Side-chain preferences of an antibody Fv directed at a DUF3168 protein

The target is a DUF3168 domain-containing protein from Microbacteriaceae. Its modelled binding site comprises the end of an N-terminal helix, the loop that follows, and part of a helix later in the chain.

Target sequence: MRQHTAWLVATIQEIPALATKTFVTVAKYPAPSADVKVLPPYVVIHPTAGADKSDRLDGPAVTQSPRFVVHAVGLNADQAAWAAEAIKDQLLINGRGVIPEIPGERPGQVWYTSPLPIQLDTDVSPALCYHVAECGFSSDPA

Starting Fv: VH: QVQLQQSGAELVRPGTSVKISCKASGYTFSDHGIGWVKQRPGHGLEWIGDIRLRRGIINYNEKFKGKATLTADTSSSTAYMQLSSLTSEDSAVYFCATYGGGQGYWGQGTTLTVSS VL: DIQMTQSSSSFSVSLGDRTTITCKASEDDFYDFAWFQQKPGNAPRLLISGAVSGRTGVPSRFSGSGSGKDYTLSITSLQTEDVATYYCQQFGRYHMTFGGGTKLEIK

The two are predicted to dock like this:
């Protein structure tokens, strides 16, 4: 797992009710429970291509701009809203983004946006509610 | 490998205070919250509260508000729980634990005995 | 507060038998559920999270099931090292509570 994604996962996992229900890309428990359906609330983090990317571990790097789409999923709108607000509270203090701790880098403040209301996914049974947020930060080489 | 090392057993008098430490190693301390749990014989496990280090959010079980105070020192990778105005009801084993990484690591426990 | 009730405080089982431990919630308004194992003199160990997800290093003979208010921990083919006290825990939006524990003993 890339350091930027690992930081975000760890930050959300400080929320006790989401500590084992925060996933990257797909909501799936590790083996041997991979076939078991994950019950809401849960979180799915989708890392996206955001900007120039350094060499992996040892090279000089350009500034990176990791970007994430974060889905907070609930059985109903209240549950999805709770998860979304809990995540937001981990990332923002009075509207100001926290500064990630990324070894070997100098990150800036997290930006966070979610202009959309809670959505309903009727393509699954039972239908689920979800909140979509986008967040990211710039990170300079140290 | 994540490890939580707690301070040693305490024998104290009623009406005093005690501070129990929980030193973390094997991970970046600020990445994971620390929870505290009380265990008395015949009473099972009771959640006392937790501290989330990135935000400084502290949640207490209402039963332990005024009894327990949770703090942390990131420079020493150590979480603390202070218990005040001790009574015999506070005699128990106290554990610290992480929620982070979905692993649920626990300290070894600290026995507190409150005796006149 | 959501109360977690484990109806049996202790019972005896034979080696190799299947056994189940139950946990009932007073309300179903919580977000995650876990099972812990505790041997005397040791800290609890997380066995099951998400009601059903076995943790790394936990033998496959441990399994969890349940939803809503009713949860079960199953141990198939009981071994001597499974003698312990088992606790359930719920995780709500702001509060977490444990069950009273169920102690397994060997007949």
């Amino acid at each position: 797992m890339r350091q930027h994604t690992a930081w975000l996962v760890a930050t959300i996992q400080e929320i006790p009710a989401l500590a084992t229900k925060t996933f990257v890309t797909v909501a799936k428990y590790p083996a041997p429970s991979a076939d078991v359906k994950v019950l809401p609330p849960y979180v799915v983090i989708h890392p996206t291509a955001g900007a120039d990317k350094s060499d992996r571990l040892d090279g000089p790097a350009v500034t990176q701009s990791p970007r994430f789409v974060v889905h907070a999923v609930g059985l109903n709108a209240d549950q999805a809203a709770w998860a979304a607000e809990a995540i937001k509270d981990q990332l923002l203090i009075n509207g100001r983004g926290v500064i990630p701790e990324i070894p070997g880098e100098r990150p800036g403040q997290v930006w966070y946006t979610s202009p959309l209301p809670i959505q309903l996914d009727t393509d699954v049974s039972p239908a689920l509610c979800y909140h979509v947020a986008e967040c990211g930060f710039s990170s300079d080489p140290a | 490998q994540v490890q939580l090392q707690q301070s040693g057993a305490e024998l104290v008098r009623p009406g005093t205070s005690v501070k129990i430490s929980c030193k973390a190693s094997g991970y970046t301390f600020s990445d994971h919250g620390i929870g505290w749990v009380k265990q008395r014989p015949g009473h099972g496990l009771e959640w006392i509260g937790d501290i989330r280090l990135r935000r400084g959010i502290i949640n207490y079980n209402e039963k332990f508000k005024g009894k327990a105070t949770l703090t942390a020192d990131t420079s020493s990778s150590t979480a603390y729980m202070q218990l005040s105005s001790l009574t015999s009801e506070d005699s128990a084993v106290y554990f610290c634990a992480t929620y982070g990484g979905g692993q649920g690591y626990w300290g070894q426990g600290t026995t507190l005995t409150v005796s006149s | 507060d959501i109360q977690m009730t484990q109806s049996s405080s202790s019972f005896s089982v034979s080696l190799g038998d299947r056994t189940t431990i139950t946990c009932k919630a007073s309300e179903d308004d919580f977000y995650d559920f876990a099972w812990f194992q505790q041997k005397p003199g040791n800290a609890p160990r997380l066995l099951i999270s998400g009601a059903v997800s076995g943790r790394t290093g936990v033998p496959s003979r441990f399994s969890g099931s349940g939803s809503g208010k009713d949860y079960t921990l199953s141990i198939t083919s009981l071994q001597t090292e499974d003698v312990a006290t088992y606790y359930c825990q719920q995780f709500g939006r702001y509060h977490m509570t444990f069950g009273g524990g169920t102690k397994l003993e060997i007949k």

All structures here are computed, and each change in binding reflects how a structure predictor rates the interface, not a measurement. Binder residues carry the prefix VH or VL and are numbered sequentially along each chain; unprefixed residues belong to the target. Each trial modifies the reference, the best design so far, which is initially the starting Fv.

Trial 1 combines VH Y99F with VL Y31F/R93K. VH Y99 rests on P16, VL Y31 lies against A17, P41, Q79 and W82 with a backbone hydrogen bond to K21, and VL R93 pairs with D78 while leaning on W82. The variant is predicted to bind worse. Both VL replacements preserve their contacts, but VH F99 leaves P16 and only grazes Q13, and VL V52 loses V36. The lost packing may explain the decline.

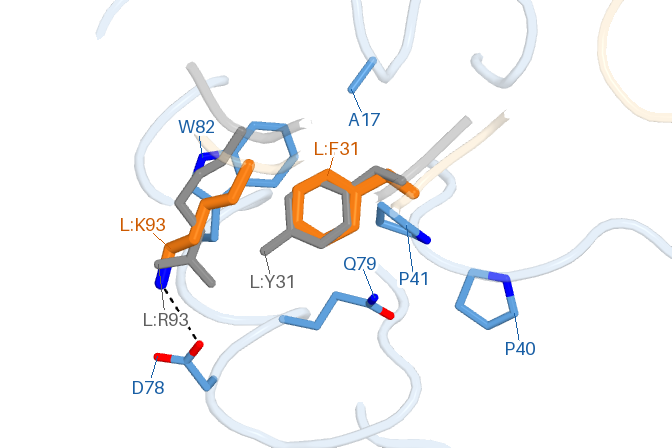
VL Y31F/R93K near A17, P41, D78 and W82, with old side chains gray, new ones orange and target residues blue. In every panel, a dashed line is a polar contact in that particular model; the text follows the consensus of the predictions, so the two can differ.

Trial 2 makes VH S30T/R52Y and VL M96R. VH S30 hydrogen-bonds to E101, VH R52 lies across E14 and I15 and bonds to Q90, and VL M96 touches P16. A much weaker binder is expected. No reliable pose emerges, although placing a charge against the nonpolar P16 is one plausible cost.

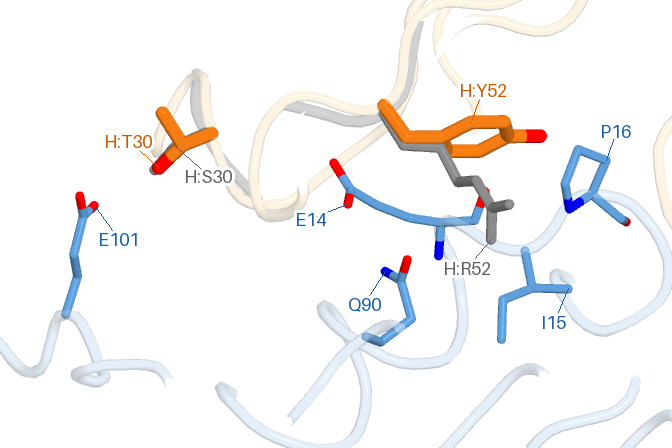
VH S30T/R52Y laid onto the reference pose, near E14, I15, Q90 and E101.

In trial 3, VH H32N and VL G50R/R55E alter marginal contacts: VH H32 brushes E14, both VL residues brush T20, and VL G50 also approaches Y29. The result is far inferior by the score. Its placement is uncertain; possibly the space beside VL G50 cannot hold an arginine.

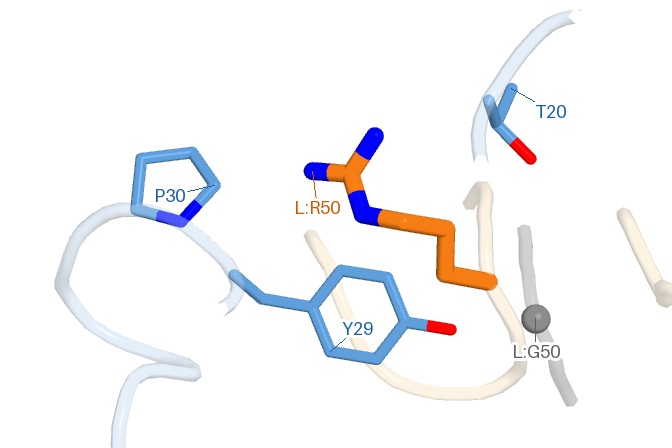
VL G50R beside T20, Y29 and P30.

Trial 4 introduces VH R54W/I57W and VL G54S. VH R54 lies along W7, T11 and E14 and hydrogen-bonds to T11, whereas VH I57 and VL G54 merely skim Q90 and S33, respectively. Predicted binding is much worse, and the complex cannot be modelled with confidence. Two rigid indoles in CDR-H2 may crowd the helices.

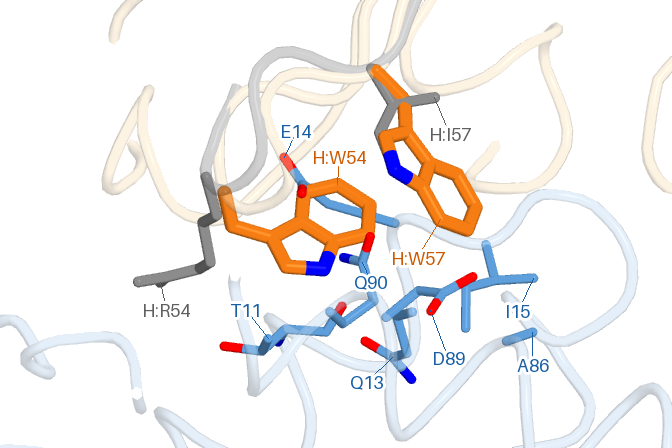
VH R54W/I57W superimposed on the reference pose, near T11, E14, D89 and Q90.

Trial 5, VH R54T with VL D32T/G54A, revisits two of those positions and adds VL D32, which hydrogen-bonds to T20 and contacts K21. This design is expected to be a far weaker binder. Without a dependable structure, the loss of the arginine's reach and the aspartate's charge can only be suspected.

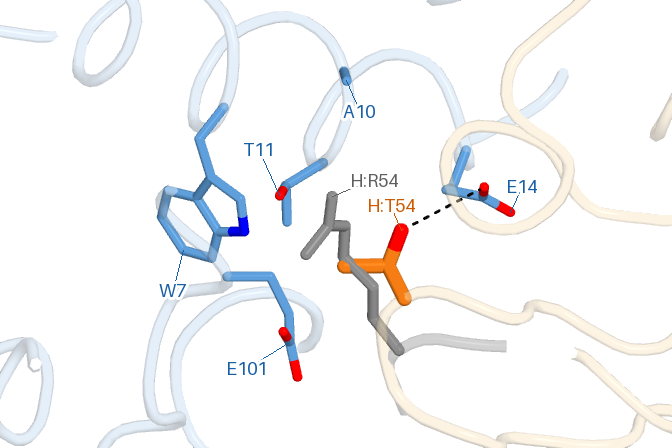
VH R54T beside W7, T11 and E14.

Trial 6 makes VH R55L/G102R and VL R55Y. VH R55 bonds to the D89 backbone and rests against D89, Q90 and I93. VH G102 lightly touches Q13, A19 and T20, and VL R55 brushes T20. By the score, the variant is greatly inferior. VH L55 meets Q90 and V98 without the hydrogen bond, and the other new residues only graze T20. VH G101 also loses its bond to Q13, and VL V52 its contact with V36. Leucine's lack of a side-chain donor probably contributes.

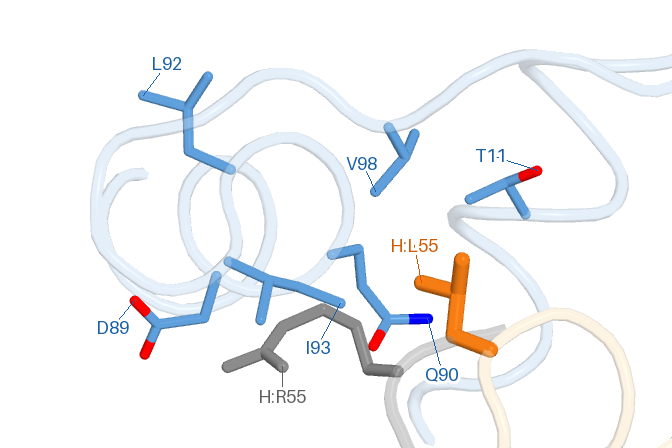
VH R55L among D89, Q90, I93 and V98.

Trial 7, VH H32M/R52S/G102Y, replaces the arginine spanning E14, I15 and Q90, along with two residues in glancing contact. It is predicted to bind far worse and yields no trustworthy pose. Serine may be too short to bridge the helices, though its effect is not isolated.

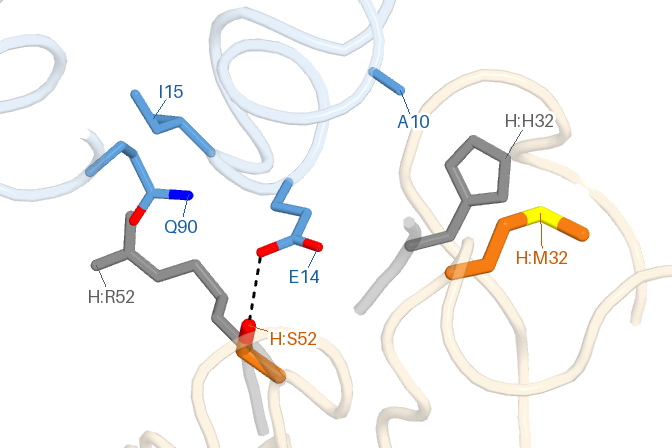
VH H32M/R52S near A10, E14, I15 and Q90.

Trial 8 applies VH G33A/L53V and VL Y31F to the still unchanged starting Fv. Both VH residues make backbone hydrogen bonds to E14, and VL Y31 occupies the patch around W82. The variant is expected to be a much stronger binder and becomes the reference.

VH V53 keeps its bond, VH A33 only brushes E14 and P16, and VL F31 retains the ring packing without the K21 bond. Elsewhere, VH R55 gains a backbone bond to E14 and VL D32 a salt bridge with K21, while VH S30 loses E101, VH R54 loses W7, and VH R55 stops packing against D89. Since VL Y31F also appeared in trial 1, the VH replacements may be helping by reseating the loops around E14, but no single replacement can be credited.

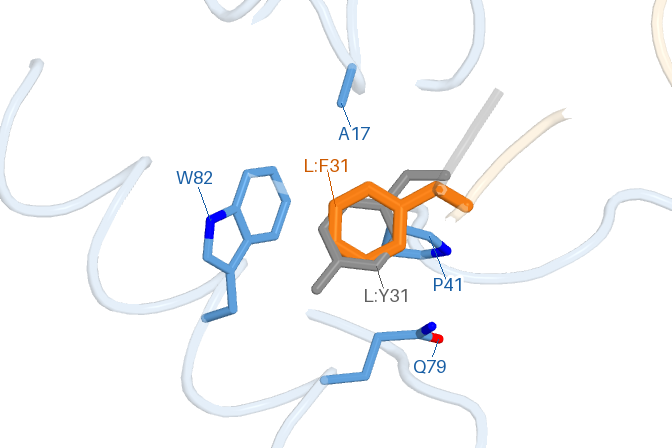
VL Y31F against A17, P41, Q79 and W82.

Trial 9 joins VH H32I to VL F31N/F91Y. In the new reference, VH H32 rests on Q13, VL F31 covers the W82 patch, and VL F91 contacts P16 and A17. The score rates this design far inferior, and its pose is unresolved. Asparagine would supply much less nonpolar surface than the ring, a possible cause.

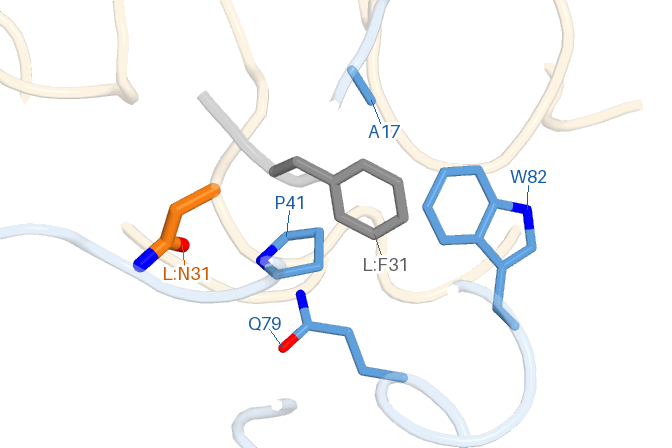
VL F31N facing A17, P41, Q79 and W82.

Trial 10 is VH S30T/R54M/R55S. VH S30 grazes E14, to which both arginines make backbone bonds. VH R54 also touches T11, while VH R55 bonds to the D89 and Q90 backbones and lies against Q90 and I93. Much worse binding is predicted. VH T30 and VH M54 reproduce the old contacts, but VH S55 has only a hydrogen bond to Q90. Shortening this residue is thus the likeliest cost, apparently outweighing new contacts of VL F31 with K21 and VL V52 with Y29.

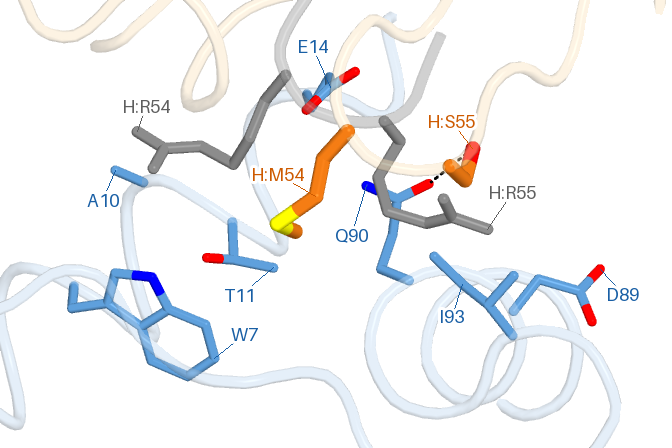
VH R54M/R55S near T11, E14, D89, Q90 and I93.

Trial 11, VH R55Y/Y99E/G101A, changes that same arginine, the tyrosine on P16 and a glycine that skims T20. The design is expected to be a far weaker binder. It cannot be placed reliably, but tyrosine is unlikely to mimic arginine's bonding to backbone carbonyls, and glutamate seems a poor partner for proline.

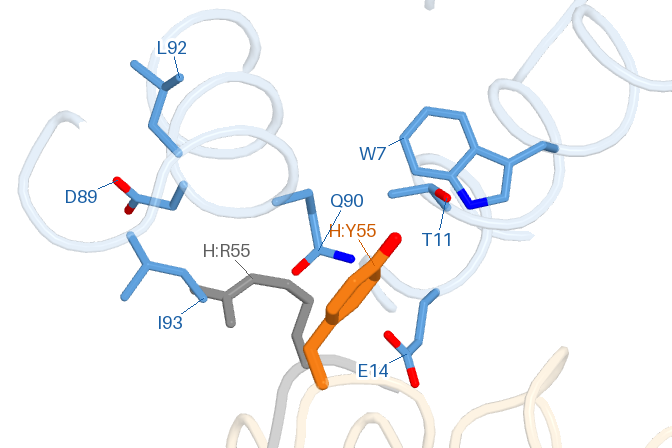
VH R55Y laid onto the reference pose, near E14, D89, Q90 and I93.

Trial 12 pairs VH H32L/R52K with the reversion VL F31Y on the W82 patch. VH H32 contacts Q13, and VH R52 covers E14, I15 and P16 while bonding to Q90. The variant is far inferior by the score. The pose shifts, leaving VH L32 just touching E14 and VH K52 just touching Q90. VH V53 and VH R54 lose their E14 bonds, and the latter loses T11, although VL Y31 bonds to K21 and VL D32 to T20. Lysine may lack the broad guanidinium needed to seat CDR-H2.

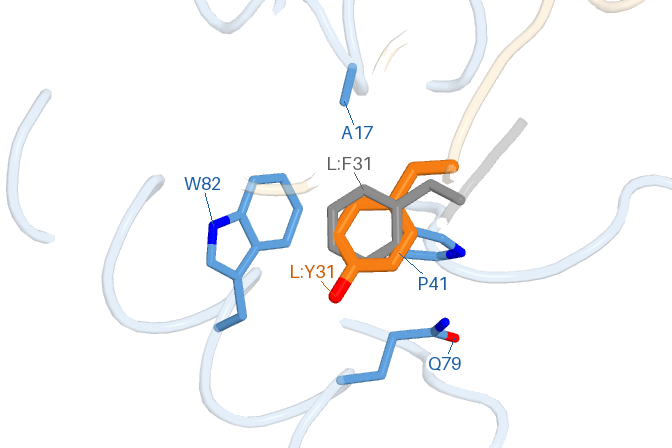
VL F31Y beside A17, P41, Q79 and W82.

Trial 13 makes VH D31N/H32W/I57K. VH H32 rests on Q13, while VH D31 has only slight contact with A10, Q13 and E14, as does VH I57 with D89 and Q90. This variant is predicted to bind better and is carried forward as the reference.

VH N31 forms a backbone hydrogen bond to Q13, and VH W32 spans Q13 and A19, bonding to the A19 backbone. VH K57 scarcely reaches D89, and VL F91 loses A17. The indole offers both a broad face and an NH donor, a combination absent from the asparagine, methionine, isoleucine and leucine tried here. That may underlie the gain, although the three replacements are not separated.

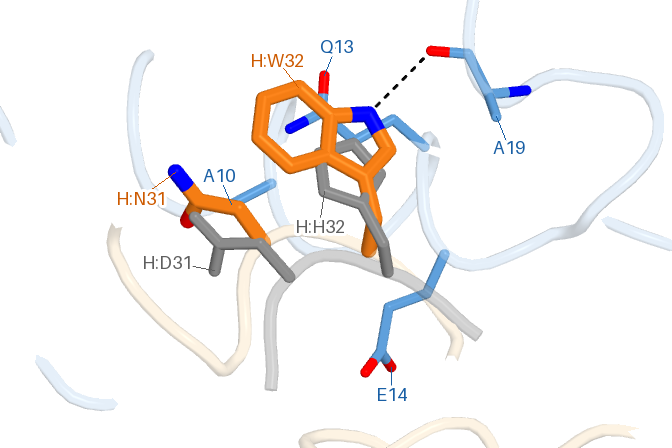
VH D31N/H32W near A10, Q13, E14 and A19.

Trial 14 combines VH R52K with VL F91Y/G92K. VH R52 still contacts E14, I15 and Q90, VL F91 sits on P16, and VL G92 brushes A17. A much weaker binder is expected, with no well-defined pose. Losing the arginine or crowding CDR-L3 could be responsible.

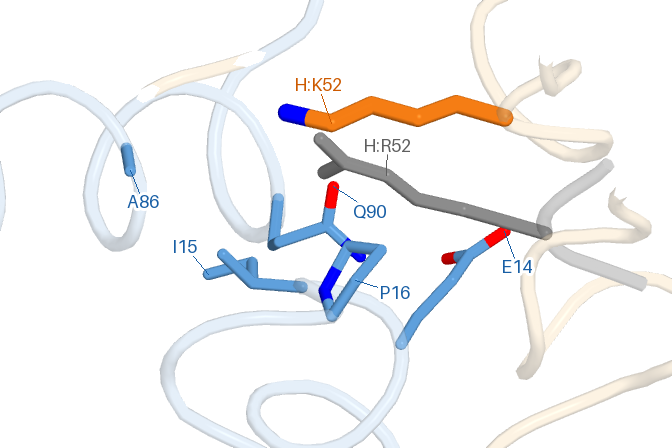
VH R52K among E14, I15, P16 and Q90.

Trial 15 makes VH R52Y and VL V52L/R93Y, replacing the same VH arginine, a valine on T20, and the VL arginine that engages D78 and W82. Binding is predicted to be far worse. VH Y52 packs against E14, I15, P16 and Q90 without a hydrogen bond, VL Y93 keeps W82 but forfeits the salt bridge, and VL L52 makes no lasting contact. VH K57 gains a salt bridge with D89, but bonds from VH W32 to A19, VH R55 to Q90 and VL A51 to Y29 disappear. Aromatic packing seems not to compensate for these polar losses.

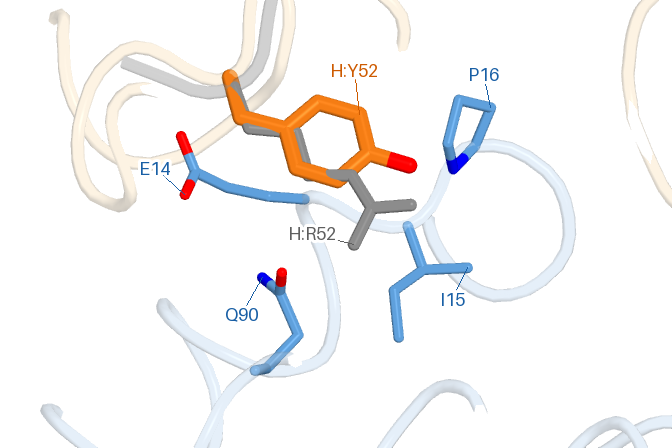
VH R52Y against E14, I15, P16 and Q90.

The best design overall comes from trial 13. It carries VH D31N/H32W/G33A/L53V/I57K and VL Y31F, has a confidently modelled interface, and is predicted to bind far better than the starting Fv.

Final Fv: VH: QVQLQQSGAELVRPGTSVKISCKASGYTFSNWAIGWVKQRPGHGLEWIGDIRVRRGKINYNEKFKGKATLTADTSSSTAYMQLSSLTSEDSAVYFCATYGGGQGYWGQGTTLTVSS VL: DIQMTQSSSSFSVSLGDRTTITCKASEDDFFDFAWFQQKPGNAPRLLISGAVSGRTGVPSRFSGSGSGKDYTLSITSLQTEDVATYYCQQFGRYHMTFGGGTKLEIK

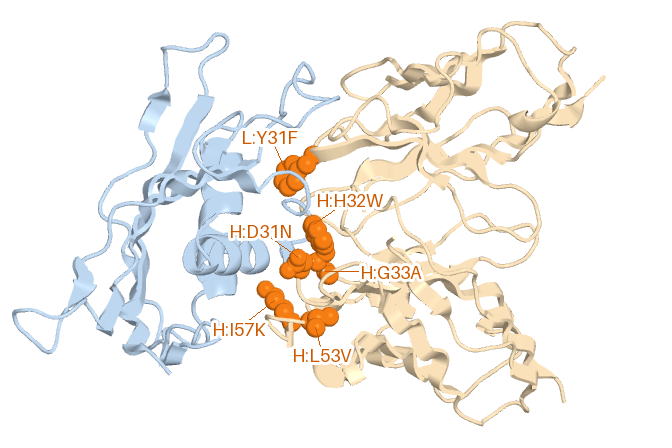
The final complex, with the target pale blue, the binder pale orange and side chains that differ from the start as orange spheres.

Because every trial changes three residues, preferences at single positions remain inferences. The predictions favor a CDR-H2 that bridges the helices, with VH R52 reaching from E14 and I15 to Q90, and VH R55 bonding to the D89 and Q90 backbones. VH V53, VH R54 and VH R55 hold E14 through backbone bonds, with the small VH A33 nearby. VH N31 and the large aromatic donor VH W32 extend the interface over Q13 and A19.

They also favor aromatic rings at VH Y99 and VL F91 on P16 and at VL F31 on the W82 patch, supported by complementary charges: VL D32 against K21 and VL R93 against D78. They disfavor combinations that remove a CDR-H2 arginine, put charge against P16, give up the ring at VL position 31, or load bulky side chains onto interface glycines.